Q: What chemical problem does this site pose?

A: The target, a DUF4352 domain-containing protein from Acinetobacter rudis, presents greasy strand and loop residues interspersed with acidic ones. A binder has to cover the nonpolar surface without burying charges unpartnered. All outcomes and structures here are computed, and none has been measured.

Q: The target sequence is: MITVNSYAEKLEIISSWFDEGPSNDEGIPLYVFTINLTQVDHKLIGEYCYVSNYGKRDDCNNPIRGKKISTGLYQVDFNSSFGGKNGLAEIKFLDKKMYWIVHRFPRYGAYSIPKESTLVLD

The starting nanobody is: QVQLQQSGGGLVQAGGSLRLSCAASGRTSSTGYYGWFRQAPGKEREFVGGIRRRSGTTTYADSVRGRFTISRDDAKATVYLQMNSLKPEDTAVYYCATSSNPMGIPEPSDYSIWGQGTQVTVSS

The predicted pose of the binder on its target:
């Protein structure tokens, strides 16, 4: 989805991405990883949510902030609501997929985000 | 805000079939799971079945498994409940709902947006 912001003459790209794990015997996915983004200029802002354990572990409402490295490639920083800080990841957009890879896991606290994930456009 | 508009329902003889519809409007990308519930007079609202919007994976309560089928039409943002081999004990008001929990837990308290309800009456 593309939104044009009339105030700044900037192209603002709003998108939602997800990776749902396989379902258990009750039809409940093992995890749901969601990333919601706004891309404008060379910046990326958004949030992630990672839910697992039948909804009992939810690591959500976590801001993502990042900058463009090259076409379709961003470096982002993030924290976990479980206390982990200063996580660093790379986001690559290609063919309606988003490739997520952590370069530095959050430190000094817990976290639930995966090392790698391939998310699809919602 | 997501809104759910239900249609279908009515009176049918035992053994018959009905199809209920639940059309979603608004920001549907924030909802990952649609549930069907029913409530008979004097009873608690109970889970009937549900469907994950993204994968199409369905789950059913034991009382309806094999008789009811849930499907979706993403172009119309609509979820359906096909009810076959209906029994008098299926008589209830049927509700569709969306869960604020991305896991889609089959508990009414996990659902924040509800349709208006549709009466289904199965005569013997």
């Amino acid at each position: 989805m593309i939104t044009v912001n009339s105030y700044a003459e900037k192209l603002e790209i709003i998108s939602s991405w997800f990776d749902e794990g396989p379902s258990n015997d009750e039809g409940i996915p093992l995890y749901v990883f969601t990333i919601n983004l706004t891309q404008v200029d060379h910046k990326l802002i958004g949030e992630y949510c990672y839910v697992s354990n039948y909804g009992k572990r939810d690591d959500c409402n976590n801001p993502i902030r990042g900058k463009k490295i090259s076409t379709g490639l961003y470096q982002v920083d993030f924290n976990s609501s479980f206390g982990g800080k200063n996580g660093l990841a790379e986001i690559k957009f290609l063919d309606k997929k988003m490739y997520w890879i952590v370069h530095r896991f959050p430190r000094y606290g817990a976290y639930s985000i995966p090392k790698e994930s391939t998310l699809v456009l919602d | 805000q997501v809104q759910l508009q239900q249609s279908g329902g009515g009176l049918v003889q035992a053994g018959g079939s009905l199809r209920l519809s639940c059309a979603a409007s608004g920001r549907t990308s924030s909802t990952g799971y649609y549930g069907w519930f029913r409530q008979a007079p004097g009873k608690e609202r109970e889970f009937v079945g549900g469907i994950r919007r993204r994968s199409g994976t369905t789950t059913y309560a034991d009382s309806v498994r094999g008789r009811f089928t849930i499907s979706r039409d993403d172009a119309k943002a609509t979820v359906y409940l096909q009810m076959n081999s209906l029994k008098p004990e299926d008589t209830a008001v049927y509700y569709c709902a969306t869960s604020s929990n991305p896991m889609g837990i089959p508990e009414p308290s996990d659902y924040s947006i509800w349709g208006q309800g549709t009466q289904v009456t199965v005569s013997s």

How do they meet?

A: Numbering runs sequentially along each chain. In the binder's CDR2, R52 forms a salt bridge to target E20, R53 to D122, and R54 to both while resting on F18. In CDR3, P102 and M103 cover a patch around target V51. Each round makes substitutions in the parent sequence, the best binder so far.

Q: What happens with G to N at position 32 and P to K at position 102?

A: The pair ranks better and becomes the parent sequence. Position 32, in CDR1, makes no lasting contact either way. P102 touched target V32 and V51; K102 lies along C49, V51 and C60 and pairs with D58. Lysine's hydrocarbon stem and charged tip plausibly suit this mixed surface, though its effect isn't isolated.

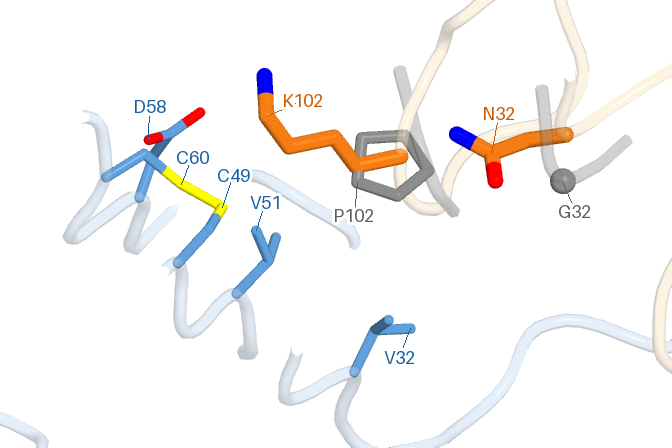
P to K at 102 and G to N at 32, near target V51 and D58, with old side chains gray, new ones orange and target residues blue. Throughout, dashed lines are the polar contacts of just the one model drawn; the text counts only contacts that most of the models share.

Q: And S to H at position 29, with K to N at position 102?

A: The calculation strongly disfavors them, yielding no reliable pose. Binder S29 only grazed target D122. Asparagine lacks the reach and charge that lysine brought to D58, a likely cost.

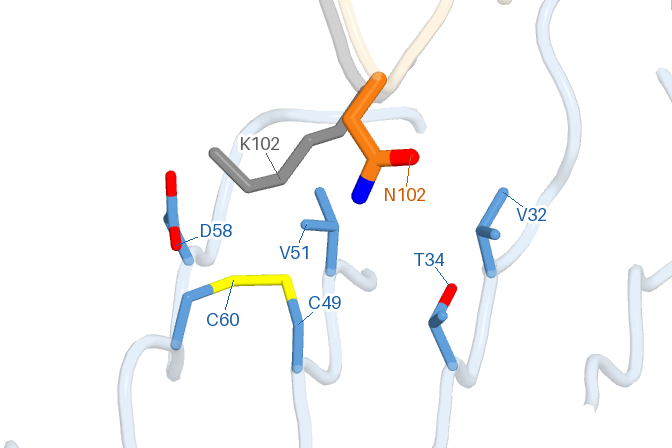
K to N at 102, near target C49, V51 and D58.

Q: S to F at position 29 and R to K at position 52?

A: They rank far worse, with the binding mode uncertain. R52 paired with target E20 and leaned on P29. Lysine keeps the charge but loses the flat, multiply hydrogen-bonding head; the bulky F29 could also be responsible.

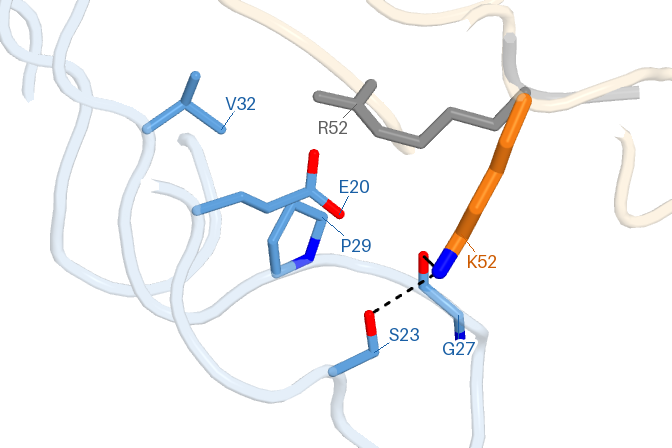
R to K at 52, near target E20 and P29.

Q: R to F at position 54 and M to L at position 103?

A: These are expected to hurt badly, and no dependable complex emerges. Phenylalanine cannot replace R54's two salt bridges. M103 nestled among target I28, P29, Y31, V51, S52, Y54 and G55, where branched leucine may fit less well.

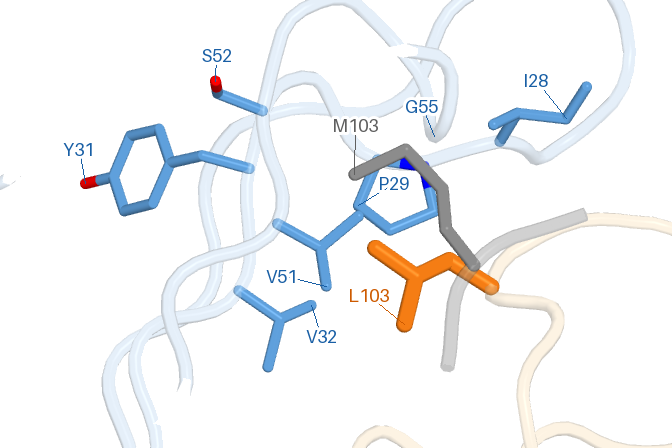
M to L at 103, near target I28, Y31 and V51.

Q: R to L at position 54, M to F at position 103 and I to F at position 105?

A: The trio falls far behind in the prediction and cannot be placed confidently. Position 54 again loses its charge, while rigid rings replace flexible M103 and CDR3's I105, which skimmed target E26 and I28.

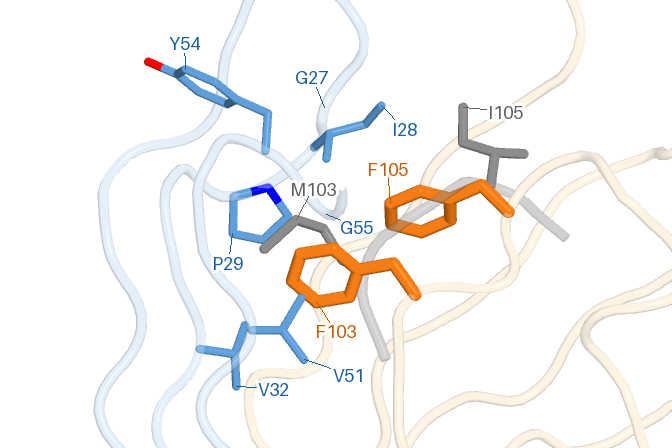
M to F at 103 and I to F at 105, near target G27, I28 and V51.

Q: S to Q at position 29 and R to Q at position 53?

A: They are predicted to be very harmful, leaving the pose unresolved. Both original residues lay by target D122, and neutral glutamine cannot reproduce R53's salt bridge.

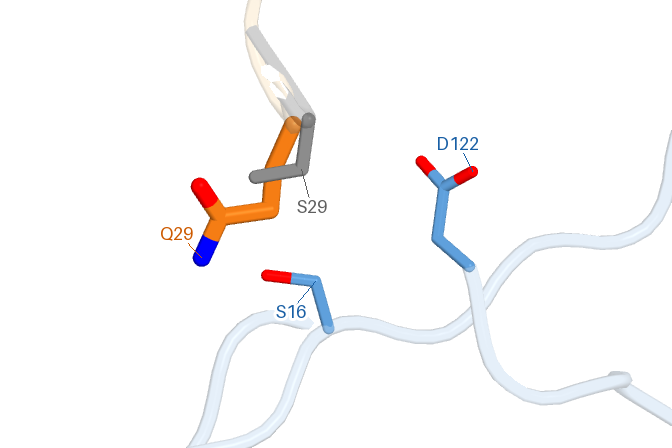
S to Q at 29, overlaid on the parent's pose, near target S16 and D122.

Q: R to Q at position 54 and M to Q at position 103?

A: This ranks much worse, without a trustworthy structure. Glutamine approximates methionine's length but brings a polar amide to a largely nonpolar pocket, and position 54 loses its attraction to target E20 and D122.

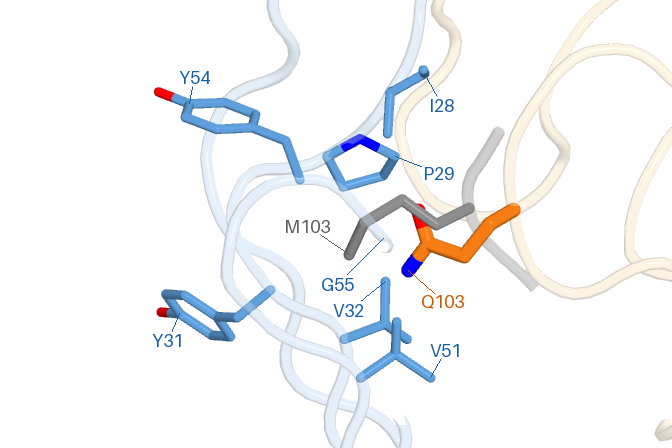
M to Q at 103, near target P29, Y31 and V51.

Q: R to N at position 27 and R to Y at position 52?

A: They are heavily disfavored. Binder position 27 stays clear of the target. Y52 lies against target G27, I28 and P29 but gives up the E20 salt bridge. The binder shifts, gaining contacts with S16 and C60, while K102 leaves C49 and M103 leaves Y31 and Y54. The ion pair may have held it in register.

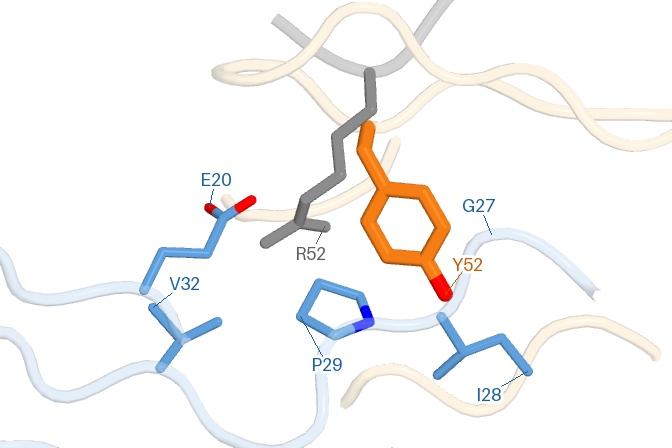
R to Y at 52, near target E20, G27 and P29.

Q: R to Y at position 53, R to K at position 54 and M to V at position 103?

A: The result comes out far behind, with no convincing pose. Tyrosine forfeits the salt bridge to target D122, and valine probably underfills methionine's pocket. Lysine preserves the charge at 54 and cannot be judged separately.

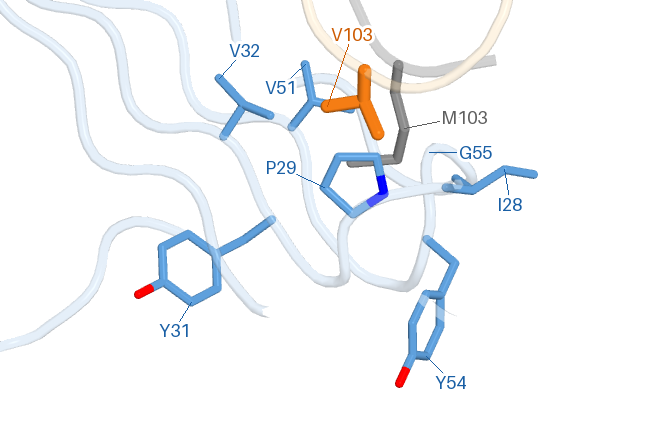
M to V at 103, near target I28, Y31 and V51.

Q: Y to I at position 33 and T to S at position 57?

A: The calculation favors them, and both carry forward. Neither new residue holds a contact, and position 57 loses its touch on target G27. Nearby, R54 settles against D122 and binder S55 hydrogen-bonds to E20, suggesting an indirect benefit from CDR2 adjusting.

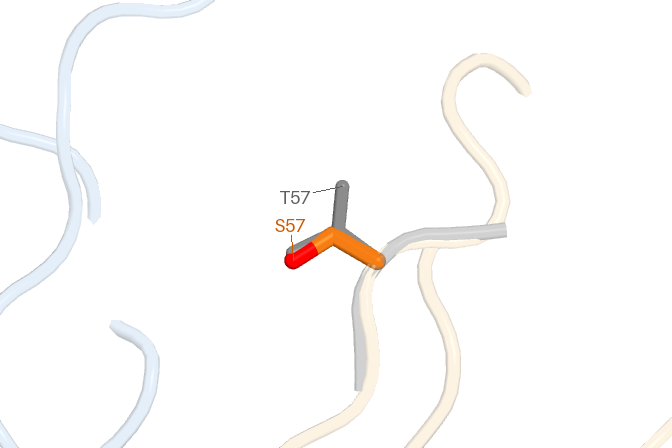
T to S at 57, with the old binder overlaid on the new pose and no target residue close enough to draw.

Q: S to T at position 30 and P to A at position 106?

A: They rank far worse. Position 30 stays off the target, and position 106 loses only a faint contact with E26. Yet K102 slips from C49, and M103 from I28 and Y54. The local contacts don't explain that loosening.

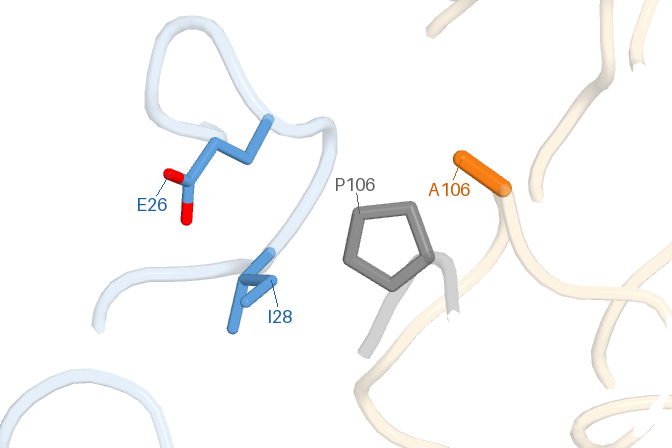
P to A at 106, near target E26 and I28.

Q: R to K at position 54, S to D at position 100 and P to A at position 106?

A: This set comes out ahead, giving a new parent sequence. K54 still rests against target F18 and D122, without arginine's salt bridge. D100 makes no stable contact, and A106, like the proline, brushes E26. R52 gains a hydrogen bond to G27's backbone but fits less snugly against E20, and I105 leaves I28. No single substitution earns the credit, but K54 and A106 are evidently tolerable in this company.

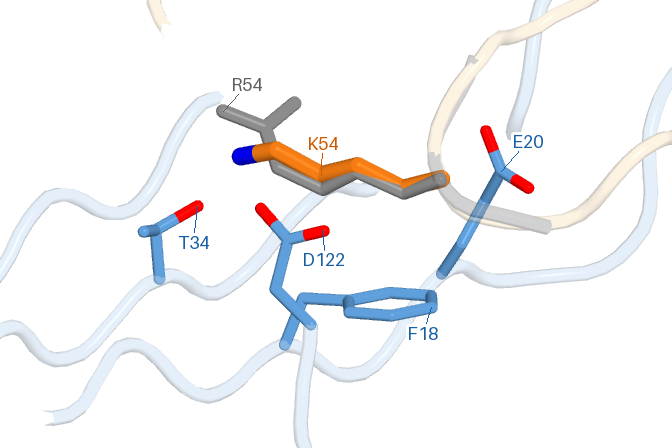
R to K at 54, near target F18, E20 and D122.

Q: R to Y at position 53, K to S at position 54 and T to L at position 59?

A: A large loss is predicted, and the pose becomes unreliable. Two positive charges vanish beside target D122, serine offers F18 little cover, and leucine enlarges a CDR2 residue that sat against G27.

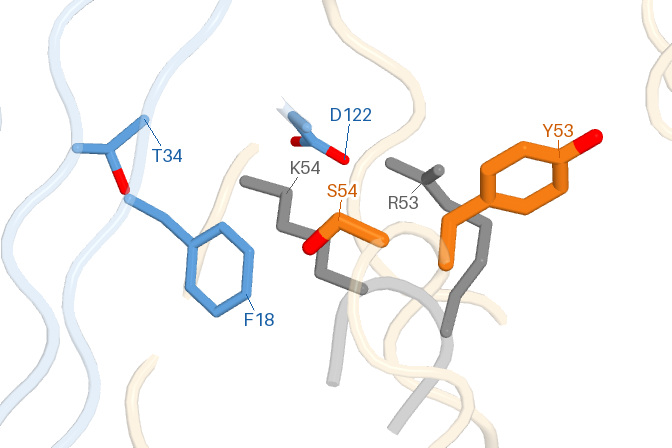
K to S at 54 and R to Y at 53, near target F18 and D122.

Q: R to N at position 52 and S to I at position 55?

A: These are expected to hurt greatly; no clear binding mode survives. R52 and S55 both engaged target E20. Asparagine cannot make the salt bridge, nor isoleucine's side chain the hydrogen bond, so the acid may be left unpartnered.

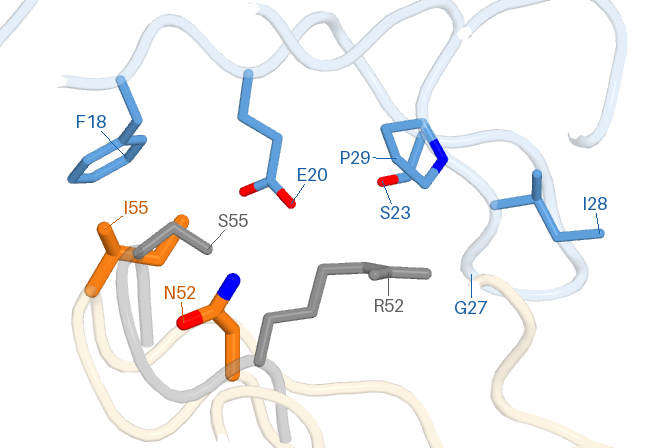
R to N at 52 and S to I at 55, overlaid on the parent's pose, near target F18 and E20.

Q: T to I at position 59 and I to T at position 105?

A: The pair ranks much worse. Both originals touched target G27. I59 adds E26, T105 instead hydrogen-bonds to E26's backbone, and R52 sits closer against E20. However, R52 loses its bond to G27, K102 leaves V51 and M103 leaves S52. Gains at the rim seem to cost central contacts.

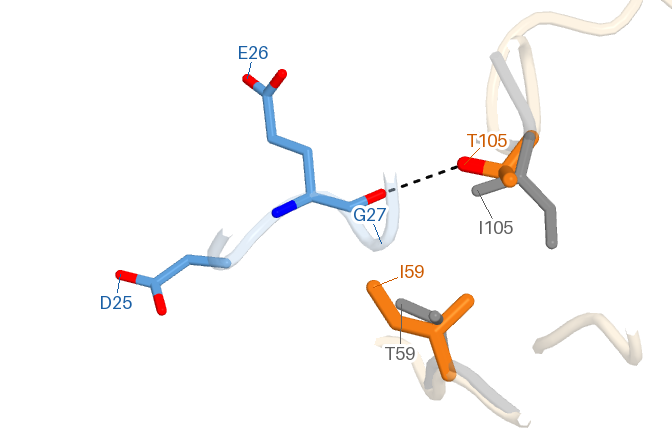
T to I at 59 and I to T at 105, near target E26 and G27.

Q: R to I at position 53, M to A at position 103 and A to Y at position 106?

A: They are strongly disfavored, with no credible placement. The salt bridge to target D122 goes, alanine would leave methionine's pocket mostly empty, and tyrosine adds bulk near E26.

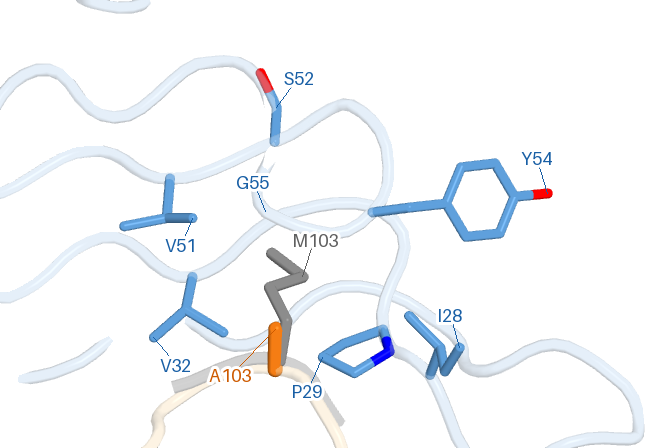
M to A at 103, overlaid on the parent's pose, near target I28, V51 and Y54.

Q: T to V at position 59 and I to V at position 105?

A: They land far behind in the prediction. V59 retains target G27, but the shorter V105 merely skims E26 and G27. R52's backbone hydrogen bond disappears, and M103 loses Y31 and S52. This loop appears sensitive to even a missing hydroxyl or methyl group.

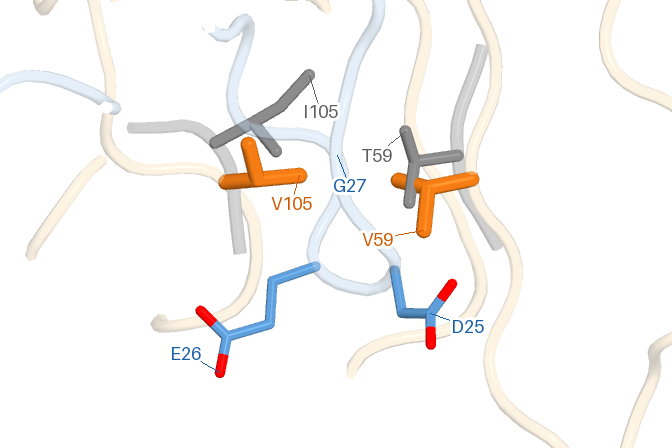
T to V at 59 and I to V at 105, near target E26 and G27.

Q: R to K at position 53, K to R at position 54 and I to G at position 105?

A: This ranks far worse, and its pose is doubtful. Arginine served at 54 earlier, so suspicion falls on lysine's different geometry beside target D122, or on glycine removing the side chain that covered G27.

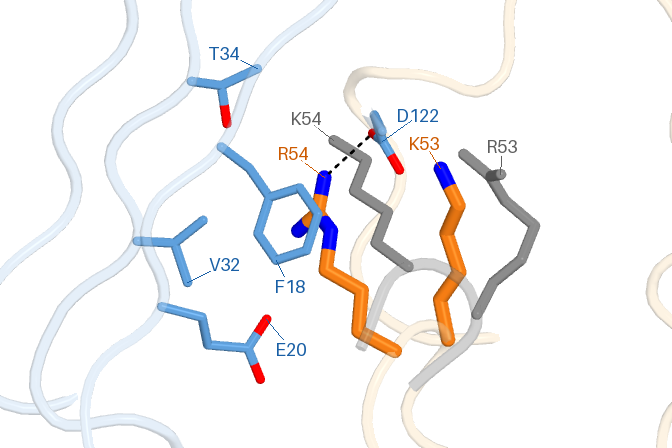
K to R at 54 and R to K at 53, near target F18, E20 and D122.

Q: Which design is best overall?

A: The one carrying N32, I33, K54, S57, D100, K102 and A106. It ranks far better than the start, with a moderately confident predicted interface.

Its sequence is: QVQLQQSGGGLVQAGGSLRLSCAASGRTSSTNIYGWFRQAPGKEREFVGGIRRKSGSTTYADSVRGRFTISRDDAKATVYLQMNSLKPEDTAVYYCATSDNKMGIAEPSDYSIWGQGTQVTVSS

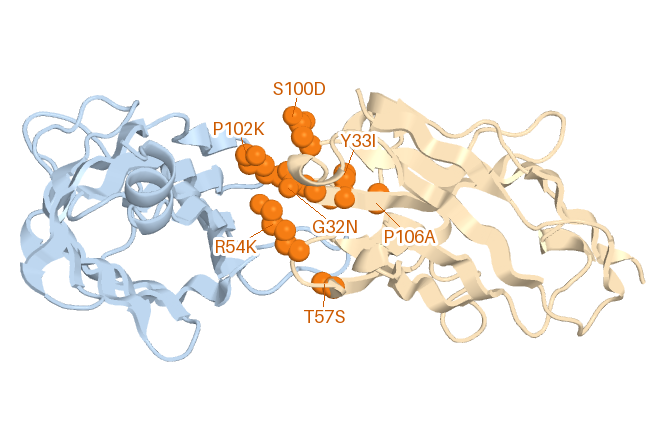
The final complex, target pale blue and binder pale orange, with side chains that differ from the start as orange spheres.

Q: What does this target want from a binder?

A: The predictions favor a positive CDR2: arginines at 52 and 53 for target E20 and D122, lysine or arginine at 54 over F18, and a small hydrogen-bond donor at 55 for E20. In CDR3, they favor flexible, nonpolar methionine at 103 and long lysine at 102 along C49 and V51, although its D58 salt bridge does not persist. Binder T59 and I105 suit the loop at target G27.

Because substitutions came in groups, these preferences are inferences. The predictions argue against neutralizing CDR2's charges, reshaping the side chain at 103, or trading central contacts for new ones at the rim.